# Designing a minibinder for cystatin-B

The target is cystatin-B from Sphaeramia orbicularis.

Target sequence: MVGAPEASKEANETIQCICDEVKSQAEERTNQTYDVFKAVTFTQQVVAGTLYKIKVSVGANKHITITVLCRLPCHPGRRYEVTESSFTKNSL

Starting binder: SKEEEEFVRVANKVLSEMQKKGEKLVRKMVKKGKSEEEARRKLYEKFKRIVEENVKDSEKIRQRLYEYIPFEIDMLIMVFRKKKRQQ

Structure prediction before any mutation:
């Protein structure tokens, strides 16, 4: 069982900037090009860094969920890495 | 562990406050025409105070939270840069 997640929060400008930073990674994983890529809600989990699970609107009442690992500055590798993506059903 | 669960609870609260207040401070600094270097210093001062105001009884928890300050600042500088481009 994955540890209990924090309650979902409304996205803010910081979360949107993270989404913009990792948009190409999300497009690659889903084999889609998105004209609309707007963060709607997210949860965060404190790790060695922060793990964000972000519900992203891609237009036309369609959503994807991406998991972004944000690494602490001392860690080698990408600062923001999409580690998982999935499509969300259209009806909410 | 119980100790780690307490850290996670405190960290979630403190980081959320940093994010909320940091975004407000970023908007103010962009309007005032601050340089990126000055913005980083102001955010650091603000975030250090937030940690210290929220965590008074555990140097161990404070020291761990300080490690997140540069990370939180880097995210807010992305917002700062975006807003400066939009001016």
């Amino acid at each position: 069982m994955v540890g209990a997640p924090e309650a979902s929060k409304e996205a803010n400008e910081t979360i949107q900037c993270i989404c913009d930073e990792v948009k190409s990674q999300a497009e690659e994983r889903t084999n889609q090009t998105y004209d609309v890529f707007k963060a709607v809600t997210f949860t965060q989990q404190v790790v060695a860094g922060t793990l964000y699970k972000i519900k992203v609107s891609v237009g036309a009442n369609k959503h994807i969920t991406i998991t972004v690992l944000c690494r602490l500055p001392c860690h080698p590798g990408r600062r923001y890495e999409v580690t998982e993506s999935s499509f969300t059903k259209n009806s909410l | 562990s119980k100790e780690e669960e307490e850290f996670v609870r405190v960290a979630n609260k403190v980081l959320s406050e940093m994010q909320k207040k940091g975004e407000k401070l970023v908007r103010k600094m962009v309007k005032k025409g601050k340089s990126e270097e000055e913005a980083r210093r102001k955010l650091y001062e603000k975030f250090k105070r937030i940690v210290e105001e929220n965590v008074k009884d555990s140097e161990k928890i404070r020291q761990r939270l300080y490690e997140y300050i540069p990370f939180e600042i880097d995210m807010l500088i992305m917002v700062f840069r975006k807003k400066k481009r939009q001016q």

Every structure and outcome here reflects a prediction model's view of the interface, and none is a laboratory result.

## 1. Binder position 67

Changing glutamate 67 to tryptophan would impair predicted recognition of the target. True?

True, it would be impaired. In helix 3 of the starting design, Glu67 only grazes the target's Leu72, and the mutant cannot be placed confidently. A bulky ring may fit this edge poorly. The starting design remains the template, the best design so far, on which each change is made.

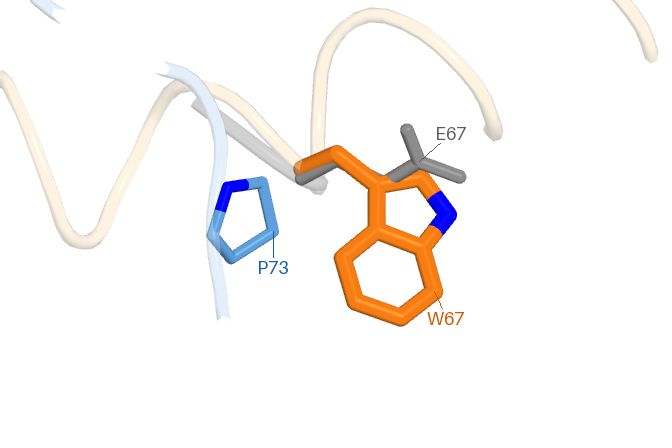
Glutamate 67 to tryptophan near target Pro73, with the old side chain gray, the new one orange and target residues blue. Only one of the repeated predictions is pictured each time, with dashes for its possible hydrogen bonds; only those that persist from model to model count as bonds in the text.

## 2. Binder position 11

Is changing alanine 11 to valine positive, negative or null for predicted affinity?

Strongly negative, most likely. Ala11, in helix 1, rests against the target's Val46, and with valine no reliable binding arrangement emerges. The space probably accommodates a methyl group but not a branched side chain. Alanine stays.

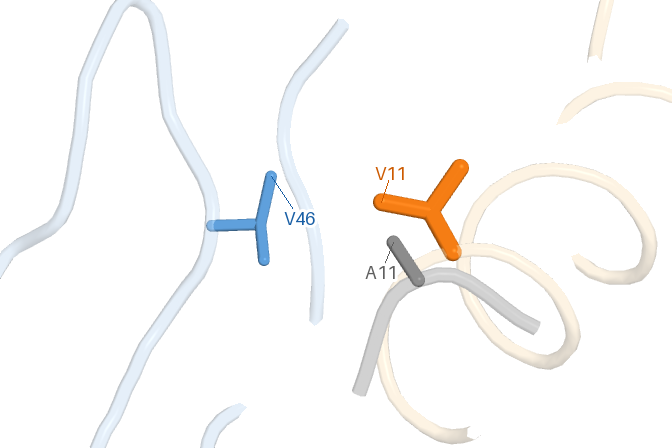
Alanine 11 to valine, with target Val46.

## 3. Binder position 15

Does changing leucine 15 to tyrosine confer better predicted recognition?

No, it worsens greatly. Leu15, in helix 1, brushes the target's Gln44 and Val46, while the mutant's placement is uncertain. Such light contacts explain little, though tyrosine might crowd the interface or disturb the binder's own packing. Leucine stays.

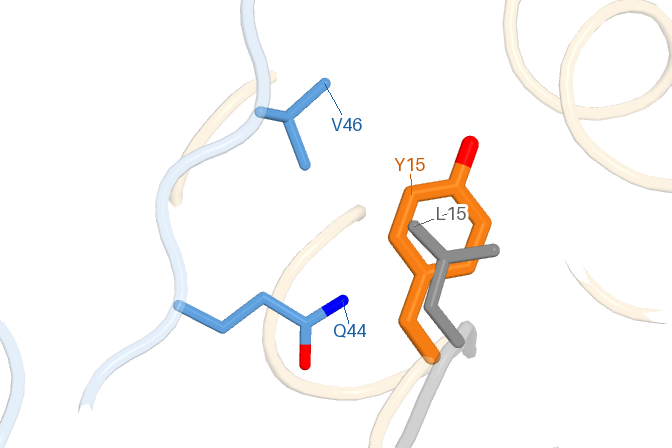
Leucine 15 to tyrosine, with target Gln44 and Val46.

## 4. Binder position 12

Is it correct that changing asparagine 12 to tyrosine outperforms the template in modelled binding?

Correct, by a wide margin. In helix 1, Asn12 lies against the target's Glu6, and tyrosine reaches both Glu6 and Gln44. The binder's Phe71 also gains contact with target Leu72, although its Gln19 loses a hydrogen bond to target Gln44. The ring plausibly helps by spanning a target loop and strand. This mutant becomes the template.

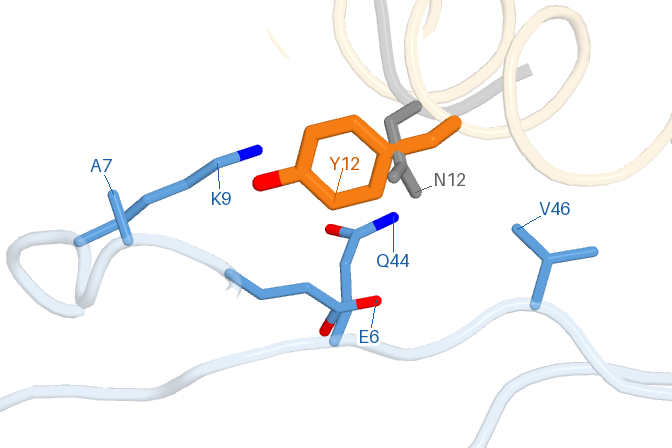
Asparagine 12 to tyrosine, with target Glu6, Ala7, Lys9, Gln44 and Val46.

## 5. Binder position 79

Changing valine 79 to leucine would impair predicted recognition. True?

True, and severely. Val79, in helix 3, nestles against Glu13, Thr14 and Cys17 of the target's helix. Leucine loses Thr14, and the binder's Glu23 loses its hydrogen bond to that residue's backbone. A new contact between binder Met75 and target Tyr52 does not compensate. Valine's compact shape seems to matter, and it stays.

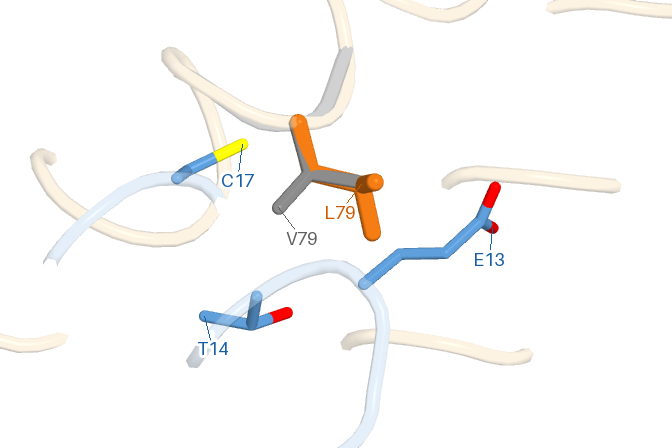
Valine 79 to leucine, with target Glu13, Thr14 and Cys17.

## 6. Binder position 68

Rate tyrosine 68 to tryptophan as positive, negative or null for predicted affinity.

Very negative, most likely. Tyr68, in helix 3, sits against the target's Val46, Gly49 and Leu72 and hydrogen-bonds to the backbone of Val47 and Gly49. Tryptophan leaves the model unsure how the proteins meet, perhaps because it is bulkier and lacks the hydroxyl. Tyrosine stays.

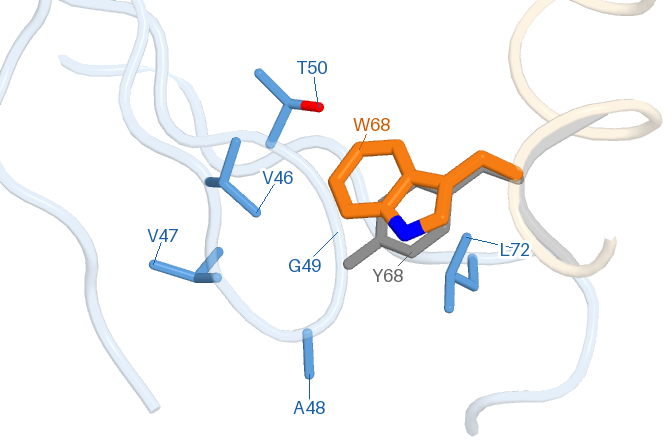
Tyrosine 68 to tryptophan, with target Val46 through Thr50 and Leu72.

## 7. Binder position 8

Does changing valine 8 to lysine confer better predicted recognition?

Yes, it improves. Both side chains merely skim the target's Val46 from helix 1, while the binder's Phe71 gains contact with target Arg71. These contacts offer no clear explanation, though lysine generally favors helices more than valine does. Lys8 joins Tyr12 in the template.

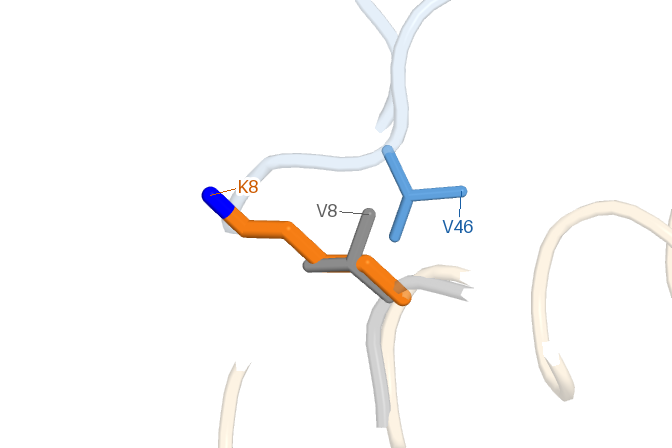
Valine 8 to lysine, with target Val46.

## 8. Binder position 68

Is it correct that changing tyrosine 68 to histidine outperforms the template in modelled binding?

Incorrect; it badly underperforms. Histidine still touches the target's Val46 but loses Gly49, Leu72 and the backbone hydrogen bonds. New contacts from the binder's Phe7, Tyr12 and Gln19 do not make up for this. With larger and smaller rings both faring poorly, the site appears to need tyrosine's particular reach and hydroxyl. The template is unchanged.

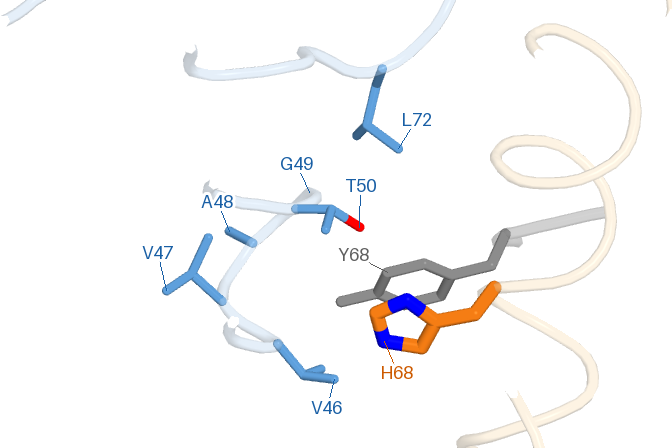
Tyrosine 68 to histidine, with target Val46 through Thr50 and Leu72.

## 9. Binder position 71

Changing phenylalanine 71 to methionine would impair predicted recognition. True?

Not true; it would improve. Phe71, in helix 3, covers the target's Thr50 and Cys70 through Pro73, whereas methionine settles against Gly49, Cys70 and Leu72. The binder's Met75 gains target Tyr52, while its Tyr68 loses the hydrogen bond to target Gly49 and its Lys83 stops resting on target Glu13. A flexible nonpolar chain may fit between these target loops better than a rigid ring. Met71 enters the template.

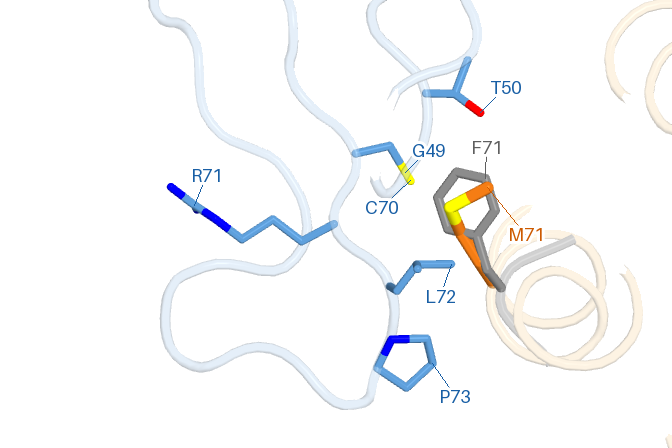
Phenylalanine 71 to methionine, with target Gly49, Thr50 and Cys70 through Pro73.

## 10. Binder position 12

Is changing tyrosine 12 back to asparagine positive, negative or null for predicted affinity?

Null, most likely. The ring's packing against the target's Glu6 and Gln44 gives way to a hydrogen bond with Gln44's backbone, and the binder's Ser16 and Gln19 also bond to Gln44. This polar network may replace what the ring supplies, so tyrosine's earlier advantage seems to depend on the rest of the binder. The template keeps Tyr12.

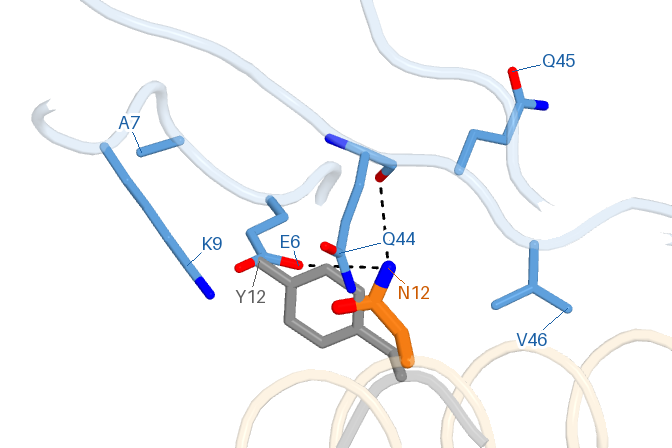
Tyrosine 12 to asparagine, with target Glu6, Ala7, Lys9 and Gln44 through Val46.

## 11. Binder position 71

Does changing methionine 71 to tyrosine confer better predicted recognition?

No, it worsens sharply. Tyrosine trades the target's Gly49 for Thr50 and Pro73 and hydrogen-bonds to Thr50. Meanwhile, binder Tyr68 regains its bond to target Gly49 but leaves Val46, and binder Met75 leaves target Tyr52. Since phenylalanine is tolerated earlier, the added hydroxyl may be what unsettles the neighboring packing. Methionine stays.

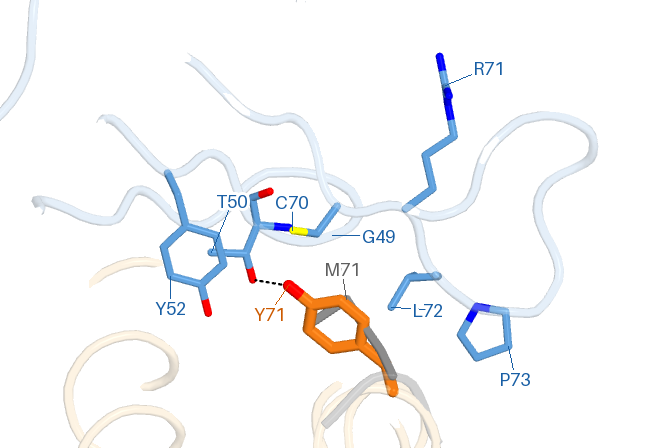
Methionine 71 to tyrosine, with target Gly49, Thr50, Tyr52 and Cys70 through Pro73.

## 12. Binder position 75

Is it correct that changing methionine 75 to leucine outperforms the template in modelled binding?

Incorrect; they are on par. From helix 3, both residues meet the target's Thr14, Ile18 and Tyr80, though leucine misses Tyr52. This largely hydrophobic patch seems to accept either nonpolar chain. Met75 is retained.

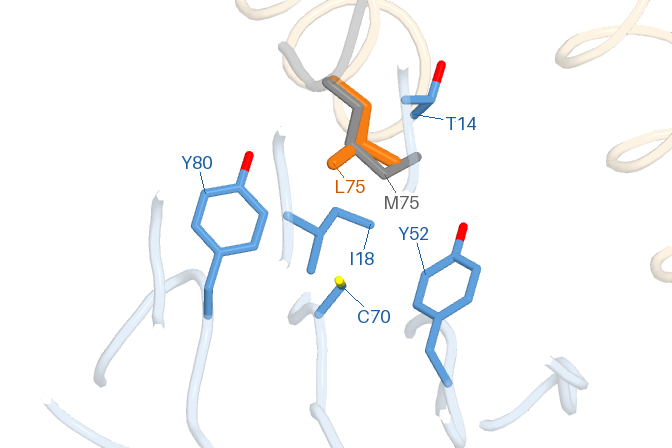
Methionine 75 to leucine, with target Thr14, Ile18, Tyr52, Cys70 and Tyr80.

## 13. Binder position 79

Changing valine 79 to asparagine would impair predicted recognition. True?

True, and greatly. Valine fits against the target's Glu13, Thr14 and Cys17, but the mutant yields no trustworthy complex. Asparagine is polar and leucine is longer, so the site probably requires both a nonpolar surface and a compact shape. Val79 remains.

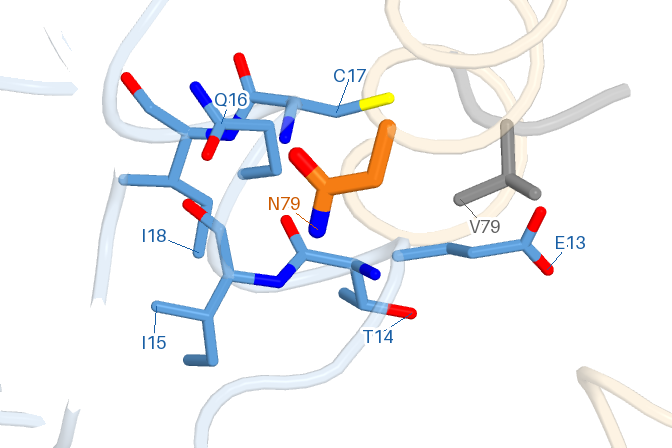
Valine 79 to asparagine, overlaid on the template's pose, with target Glu13 through Ile18.

## 14. Binder position 7

Rate phenylalanine 7 to methionine as positive, negative or null for predicted affinity.

Null, most likely. Phe7, in helix 1, has only a glancing contact with the target's Val46, and methionine makes no consistent contact. The position appears peripheral, and the template keeps phenylalanine.

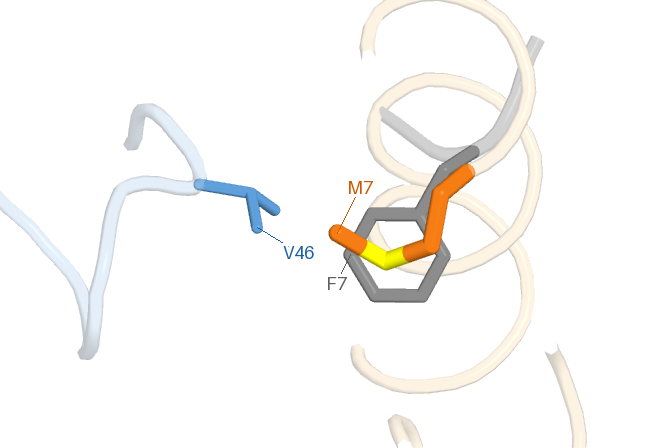
Phenylalanine 7 to methionine, with target Val46.

## 15. Binder position 16

Does changing serine 16 to threonine confer better predicted recognition?

No; it is essentially unaffected. Ser16, in helix 1, hydrogen-bonds to the target's Lys9, which threonine only grazes. That bond probably contributes little, as is common when water competes for polar groups. Serine stays.

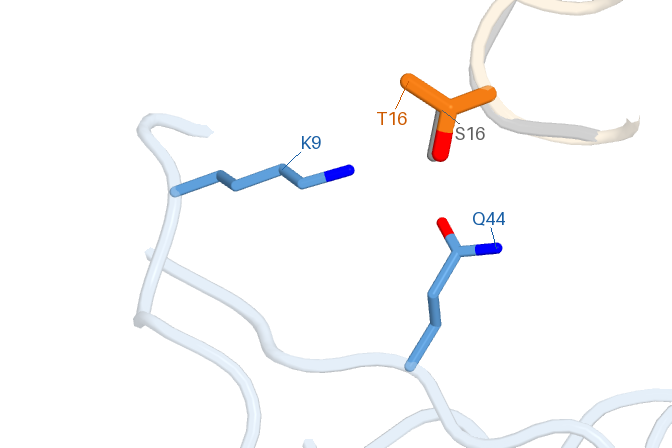
Serine 16 to threonine, with target Lys9 and Gln44.

## 16. Binder position 27

Is it correct that changing arginine 27 to tyrosine outperforms the template in modelled binding?

Incorrect; performance is similar. Arg27, in helix 1, forms a salt bridge with the target's Glu13, which tyrosine just brushes. However, the binder's Lys82 now pairs with Glu13, and the binder's Glu23 no longer sits near that like charge. These shifts may offset the loss. Arg27 is retained.

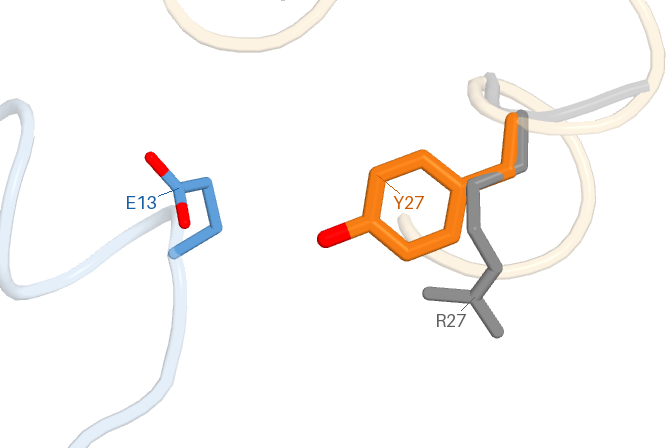
Arginine 27 to tyrosine, with target Glu13.

## What this target wants

The best design carries valine 8 to lysine, asparagine 12 to tyrosine and phenylalanine 71 to methionine. Its interface is modelled confidently, and it is predicted to bind far better than the starting design.

Final binder: SKEEEEFKRVAYKVLSEMQKKGEKLVRKMVKKGKSEEEARRKLYEKFKRIVEENVKDSEKIRQRLYEYIPMEIDMLIMVFRKKKRQQ

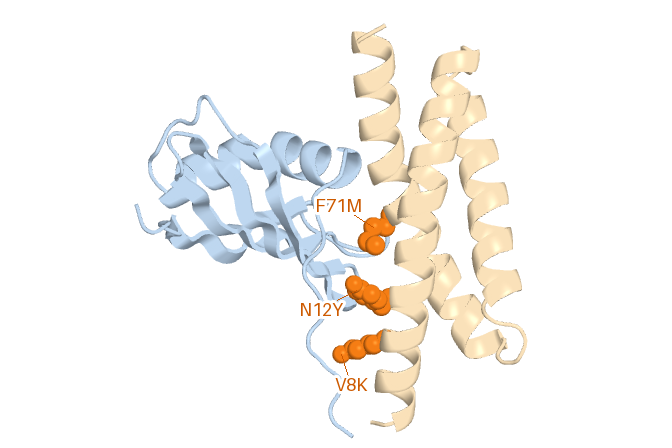
The final complex, with the target pale blue, the binder pale orange and side chains that differ from the start as orange spheres.

The predictions favor an interface carried by helix 3. The binder needs tyrosine at 68 to reach the target's Val47 backbone, flexible methionine at 71 beside target Cys70 and Leu72, methionine or leucine at 75, and compact valine at 79 against the target's helix. Binder Glu23 hydrogen-bonds to target Thr14, and binder Asp74, Lys82 and Lys83 pair with target Arg79, Asp20 and Glu13 respectively, though none of these binder residues is varied.

In helix 1, the predictions favor small alanine at 11 and lysine at 8, both beside target Val46, and leucine at 15. Tyrosine or asparagine serves at 12 in the final design, and positions 7, 16 and 27 tolerate the changes tried.

The predictions argue against extra bulk at binder positions 11, 15 and 67, other rings at 68, tyrosine at 71, and longer or polar side chains at 79. At these sites, fit appears to matter more than added hydrogen bonds.